# A nanobody on the surface of a stress-response A/B barrel protein

The surface our nanobody covers is mostly helical, with a little loop and strand at its margins. It belongs to a stress-response A/B barrel domain-containing protein from the leotiomyceta fungi. All the structures here are modelled, so every effect on binding is a prediction, not a measurement.

Here is the target: MTVVHVVLFRFLPTTTLAQKSSFLREIKTLRHLPCVKDQRLIVGGPSISEPKDVSQGFEFGLVSFHKDRAGLEEYQGSLEHERVASQYIRPIKENVIRFDFEVPEEDEHLVGVLPMLGALAGKQ

And here is the starting nanobody: QVQLQESGGGLVQPGGSLRLSCAASGRLFGDYFHSWFRQAPGKEREFVAVASSRSGRIFYADSVQGRFTVSRDDAKNTVYLQMNSLKPEDTAVYYCAIKELLGGGRSKDYWGQGTQVTVSA

Computed backbone of the complex, before any changes:
């Protein structure tokens, strides 16, 4: 079953805009890992929730997709992940929340892209 | 439990070389990262290099790429940091670290006590 990996980031109050930009740039490089399903790793922020305190100071969120639990373990144990974490996350991290779940079998069809457009493009 | 001991630090002129050693003792049960960090006075600790026990691949910080090389001696359970073309900006206390992977995104960190590297004319 596909695994969805969700992470919310709360950074130290002293974190600069340059540090946040470097974080965004570098964490997006992880989408190219083979263990990230279909390059689906999305990072967004700041939170648009209102009132702002409902986000409890968490400013950025990541959602990534992995083929299975082993794929997530490979992602989290990869050298590429450790480079990004050690250089661009841990120095500015105040806290993170991680929530990983398996997609229920009946919902797996919601994870994929529409293959019809891809099939039409490839028939040339 | 794992214990790490750095050695090989010292005073060197700009353009010189040093080789740091990190000897590990104790028992690791899973995959791990073996890393080098450094901390200059008044600055935050900075990543230098990391090696994967699983793949043997190594990644370097941009500031040291091409000048520093990590190598391993598995028989001695020792990791080396060869530092060439040293600059005054490389002056710092150098730490080795192991991050043991425990599964489920959990890890356990082990740190050495550090060794001083000073690059000055």
């Amino acid at each position: 079953m596909t695994v969805v990996h969700v992470v919310l980031f709360r950074f130290l109050p002293t974190t600069t805009l340059a540090q946040k930009s470097s974080f965004l740039r570098e964490i997006k490089t992880l989408r190219h890992l083979p263990c990230v399903k279909d390059q689906r790793l999305i990072v967004g922020g700041p939170s648009i929730s209102e009132p702002k305190d409902v986000s409890q100071g968490f400013e950025f969120g990541l959602v990534s997709f992995h083929k299975d639990r082993a794929g997530l373990e490979e992602y989290q144990g990869s050298l590429e992940h450790e480079r990004v974490a050690s250089q661009y996350i841990r120095p500015i991290k105040e806290n993170v929340i991680r929530f990983d779940f398996e997609v229920p079998e009946e919902d797996e069809h919601l994870v994929g892209v529409l293959p019809m457009l891809g099939a039409l493009a490839g028939k040339q | 439990q794992v214990q790490l001991q750095e050695s090989g630090g010292g005073l060197v002129q700009p353009g010189g070389s040093l080789r740091l050693s990190c000897a590990a003792s104790g028992r690791l049960f899973g995959d791990y990262f073996h890393s080098w960090f450094r901390q200059a006075p008044g600055k935050e600790r900075e990543f230098v290099a990391v090696a994967s026990s699983r793949s043997g691949r190594i990644f370097y910080a941009d500031s040291v790429q091409g000048r520093f090389t990590v190598s391993r001696d598995d028989a001695k359970n020792t990791v080396y940091l060869q530092m060439n073309s040293l600059k005054p900006e490389d002056t710092a206390v150098y730490y080795c670290a192991i991050k043991e992977l425990l599964g489920g995104g959990r890890s356990k960190d082990y740190w050495g006590q550090g060794t001083q590297v000073t690059v000055s004319a």

Numbering is sequential along each chain, with no antibody scheme. At the outset, the binder's Phe33, Val50, Ser52 and Phe59 surround target Leu79, and its Arg57 forms a salt bridge with target Glu80. Substitutions are always in the binder, and we compare each variant with the reference, the best design so far.

## Around target Gly77, Leu79 and Arg90

We begin with leucine in place of Asp31 and glutamate in place of Asp109: together they greatly improve predicted affinity. Neither aspartate has a steady partner on the target. Now Leu31, in CDR1, rests on target Gly77, and Glu109, in CDR3, forms a salt bridge with target Arg90, plausibly thanks to its longer reach. Binder Phe37 also meets that arginine, while binder Lys99 loses its unfavorable closeness to it and pairs with target Glu82. We cannot divide the credit, and both substitutions enter the reference.

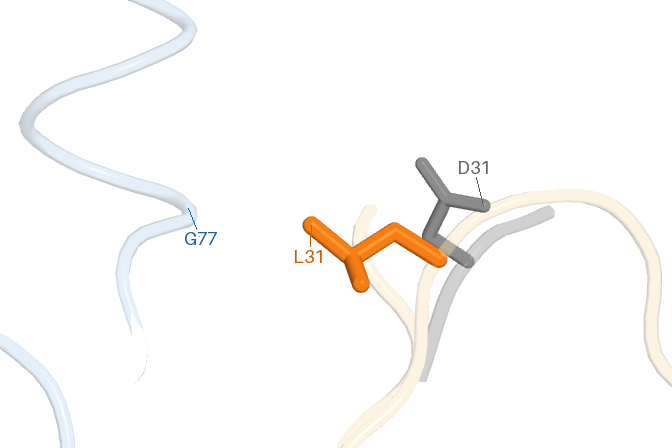
Leucine in place of Asp31 beside target Gly77, with the old side chain gray, the new one orange and the target blue. Each close-up shows one of several predicted models, with close polar atoms joined by dashes; the text follows the consensus of the predictions, so the two can differ.

The variant with tyrosine in place of Arg57 and leucine in place of Phe59 is predicted to bind far worse than the reference. In the reference, Arg57 pairs with target Glu80, and Phe59 covers target Leu79, Glu80 and Arg83. The variant has no reliable pose, so we can only infer that losing both the charge and the broad ring undermines CDR2.

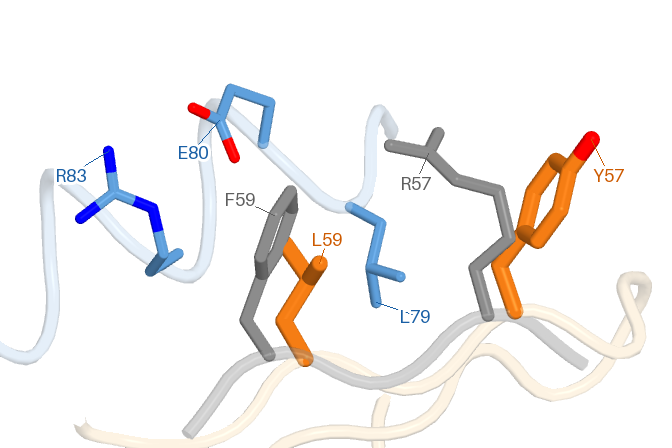
Tyrosine in place of Arg57 and leucine in place of Phe59, with target Leu79, Glu80 and Arg83.

Lysine in place of Phe33, with histidine in place of Gly104: a large loss in computed affinity. Phe33 lies across target Gly77, Ser78, Leu79 and Glu82, and the Gly104 backbone hydrogen-bonds to target Glu73 and Arg98. The variant cannot be placed with confidence. Lysine probably replaces a flat, nonpolar ring poorly, and histidine may crowd the CDR3 backbone.

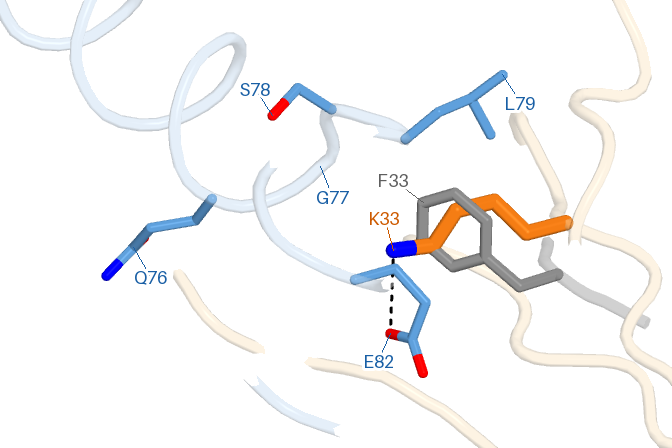
Lysine in place of Phe33, with target Gln76, Gly77, Ser78, Leu79 and Glu82.

## The helical face and its rim

Now take aspartate in place of Ser55 and arginine in place of Lys108: this improves predicted affinity. Neither position touches the target steadily, before or after, so the contacts do not explain the gain. We carry both forward.

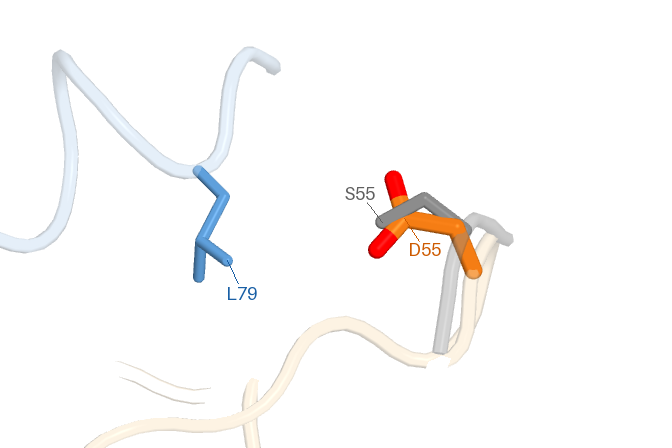
Aspartate in place of Ser55, with target Leu79.

Against this reference, the variant with tyrosines in place of Val50 and Ser52 is predicted to bind far worse. Both small residues sit against target Leu79, and Val50 also reaches target Arg83. No trustworthy pose emerges, perhaps because two bulky rings fill the space the target helix needs.

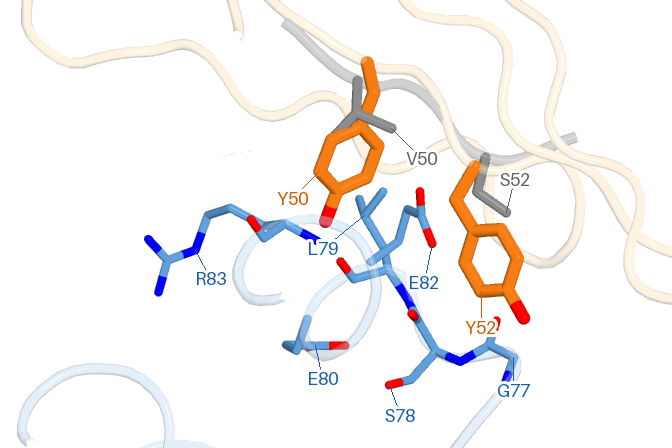
Tyrosines in place of Val50 and Ser52, laid onto the earlier design's pose, with target Gly77, Ser78, Leu79, Glu80, Glu82 and Arg83.

Leucine in place of Arg57, with glutamine in place of Glu109: a large drop in modelled affinity. In the reference, Arg57 touches target Leu79 and pairs with target Glu80, while Glu109 pairs with target Arg90. The new arrangement is uncertain, but neutral side chains can make neither salt bridge, which is a likely cause.

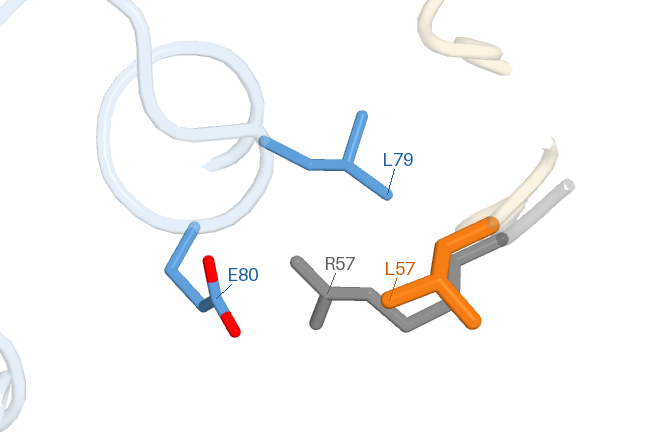
Leucine in place of Arg57, with target Leu79 and Glu80.

Consider methionine in place of Phe33 and valine in place of Leu101: these sharply weaken predicted affinity. Both original residues lean on target Gly77, with Phe33 extending over target Ser78, Leu79 and Glu82. We have no dependable pose for the variant. Both replacements are nonpolar, which suggests that shape and reach matter here as well as hydrophobicity.

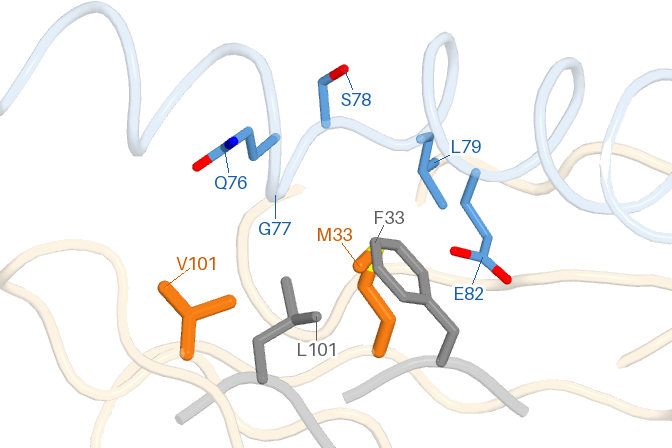
Methionine in place of Phe33 and valine in place of Leu101, with target Gln76, Gly77, Ser78, Leu79 and Glu82.

## CDR3, from target Arg98 to Glu82

The variant with valine in place of Phe59 and leucine in place of Gly105 is predicted to bind far worse than the reference. Val59 still touches target Leu79 and Arg83 but misses Glu80. Nearby, binder Val50 loses target Arg83, and binder Ser52 loses target Leu79. Leu105 keeps the backbone hydrogen bond to target Arg98 and adds packing against target Leu72 and Glu73. Those additions apparently fail to make up for looser packing on the helix.

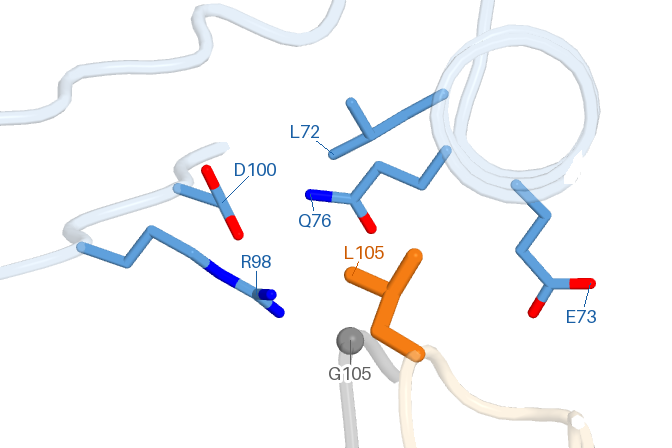
Leucine in place of Gly105, with target Leu72, Glu73, Gln76, Arg98 and Asp100.

Arginine in place of Lys99, with aspartate in place of Gly103: a loss in computed affinity. Arg99 keeps the salt bridge to target Glu82 but presses against target Arg90, putting like charges together. Gly103 only grazes target Glu73, and Asp103 finds no steady partner. The binder's Phe37, Phe47 and Val50 lose target Arg90, Ser86 and Arg83, respectively. Repulsion may be unsettling this area, though either substitution could contribute.

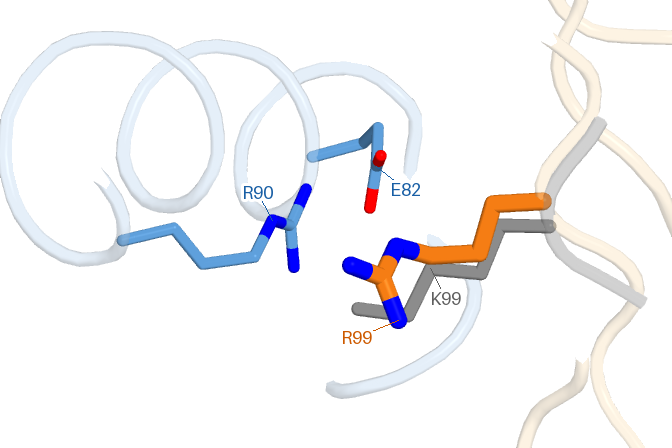
Arginine in place of Lys99, with target Glu82 and Arg90.

Next come asparagines in place of Arg57 and Gly105, which greatly weaken predicted affinity. Asn57 gives up the salt bridge to target Glu80 and merely brushes target Leu79. Asn105 hydrogen-bonds to target Gln76 and Asp100, but the backbone bond to target Arg98 gives way to simple packing. Binder Lys99 also comes close to the like charge of target Arg90. The new hydrogen bonds seem a poor exchange.

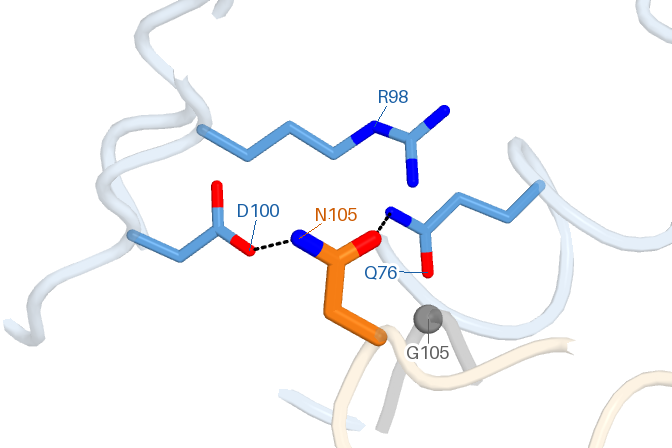
Asparagine in place of Gly105, with target Gln76, Arg98 and Asp100.

## The CDR loops at the edges of the site

The variant with asparagine in place of Ser53 and proline in place of Gly56 is predicted to bind better than the reference. Neither position has a steady target contact in either design. Around them, binder Asp55 now touches target Leu79, while Ser52 and Arg57 cease to, and Asp55 also nears the like charge of target Glu80. Proline may stiffen CDR2 in a useful shape, but the contacts give no clear explanation. This variant becomes the reference.

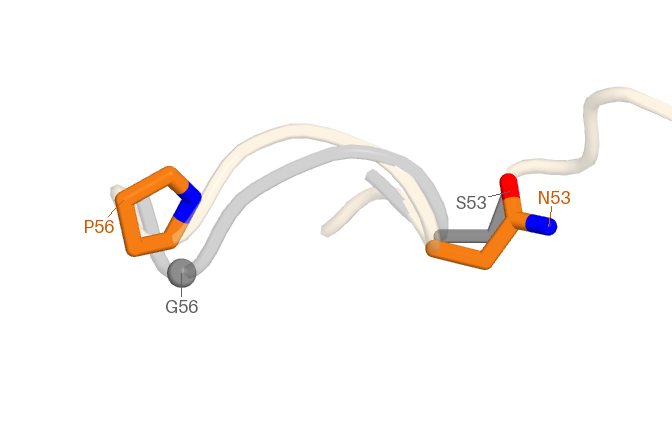
Asparagine in place of Ser53 and proline in place of Gly56, with no target residue close enough to draw.

Proline in place of Phe29, with aspartate in place of His34: essentially no change in modelled affinity. Neither position engages the target steadily, before or after. Binder Leu31 loses its contact with target Gly77, hinting that this contact is dispensable. We keep the reference as it is.

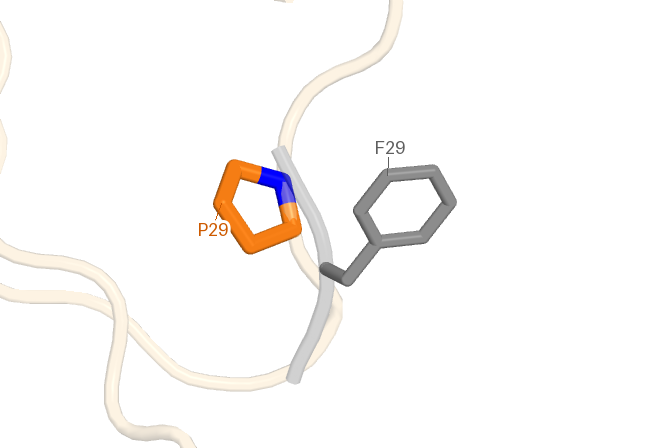
Proline in place of Phe29, with no target residue near enough to show.

Now consider proline in place of Arg57 and alanine in place of Gly105: predicted affinity falls steeply. Pro57 touches target Leu79 but cannot pair with target Glu80. Ala105 retains the backbone bond to target Arg98 and reaches target Leu72. Elsewhere, the binder's Phe37 and Val50 gain target Pro91 and Ser86, respectively, and Glu109 gains a salt bridge to target Lys93. Yet Val50 leaves target Leu79 and Arg83, and Asp55 also leaves that leucine. The central contacts appear to be worth more than those gained.

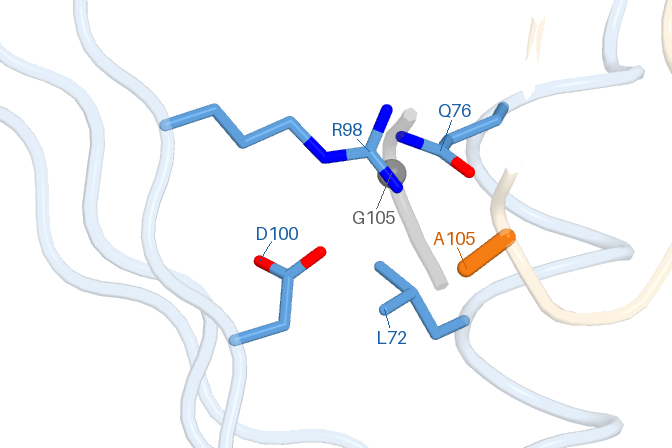
Alanine in place of Gly105, with the old binder laid onto the new pose beside target Leu72, Gln76, Arg98 and Asp100.

The variant with proline in place of Ala51 and aspartate in place of Gly104 is predicted to bind far worse than the reference. Ala51 hardly reaches target Leu79, while the Gly104 backbone hydrogen-bonds to target Glu73. Without a reliable new pose, we can only suggest that proline distorts the backbone entering CDR2, or that aspartate is repelled by the target glutamate.

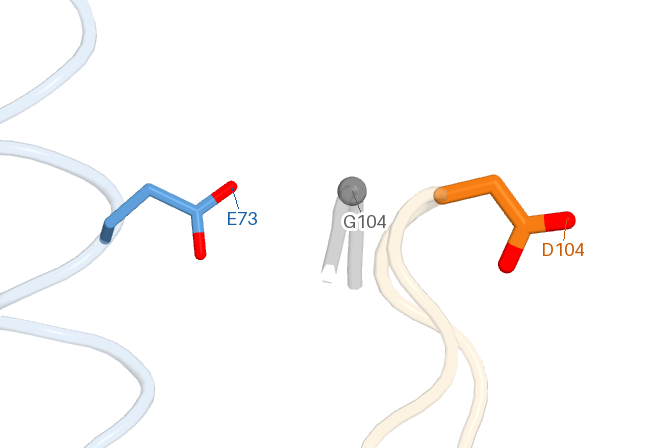
Aspartate in place of Gly104, laid onto the earlier design's pose, with target Glu73.

Tyrosine in place of Ser35, with leucine in place of Arg57: a large loss in expected affinity. Ser35 lightly touches target Ser86, and Arg57 pairs with target Glu80. The variant's placement is uncertain. Leucine cannot supply the salt bridge, and tyrosine may be too large for the serine's space.

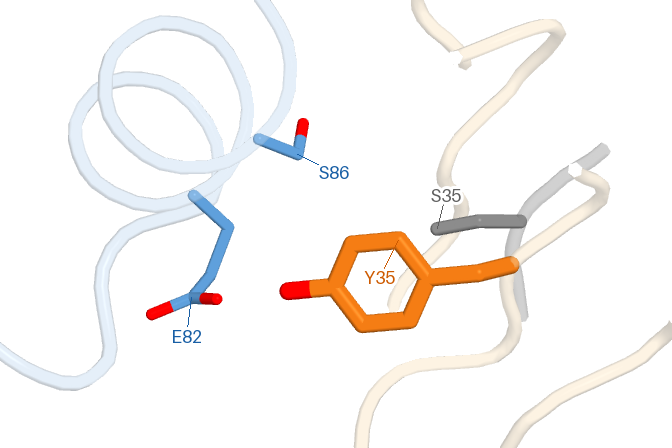
Tyrosine in place of Ser35, with target Glu82 and Ser86.

## The whole interface

The best design overall has leucine in place of Asp31, asparagine in place of Ser53, aspartate in place of Ser55, proline in place of Gly56, arginine in place of Lys108 and glutamate in place of Asp109. Its interface is modelled with confidence, and it is predicted to bind far better than the starting nanobody.

Here is its sequence: QVQLQESGGGLVQPGGSLRLSCAASGRLFGLYFHSWFRQAPGKEREFVAVASNRDPRIFYADSVQGRFTVSRDDAKNTVYLQMNSLKPEDTAVYYCAIKELLGGGRSREYWGQGTQVTVSA

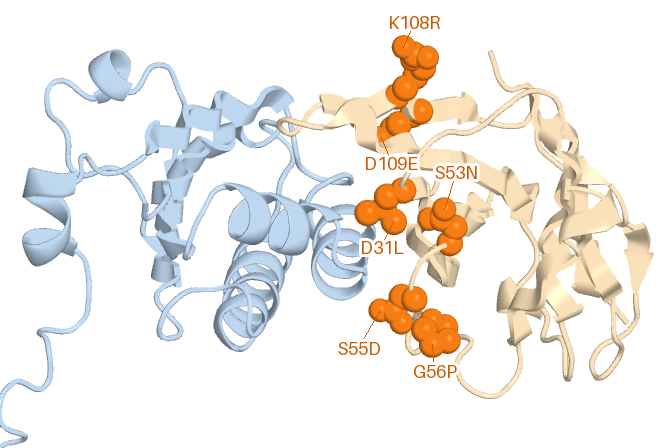
The whole final complex, with the target pale blue, the binder pale orange and the side chains that differ from the start as orange spheres.

So what does this target want? The predictions favor close packing around target Leu79, with aromatic rings at binder positions 33 and 59 and small side chains at 50 and 52. The framework's Phe37 and Phe47 extend that cover to target Arg90, Ser86 and Gln87.

They also favor matched charges: binder Arg57 with target Glu80, binder Lys99 with target Glu82, and binder Glu109 with target Arg90. Every variant lacking Arg57 is predicted to bind far worse, although each carries a second substitution. In CDR3, they favor keeping glycines at 104 and 105, whose backbones hydrogen-bond to target Glu73 and Arg98.

What the predictions discourage is crowding the helix, removing salt bridges, or trading central contacts for peripheral ones. Every predicted gain comes from changing positions that had no steady target contact, while the residues at the core stay the same.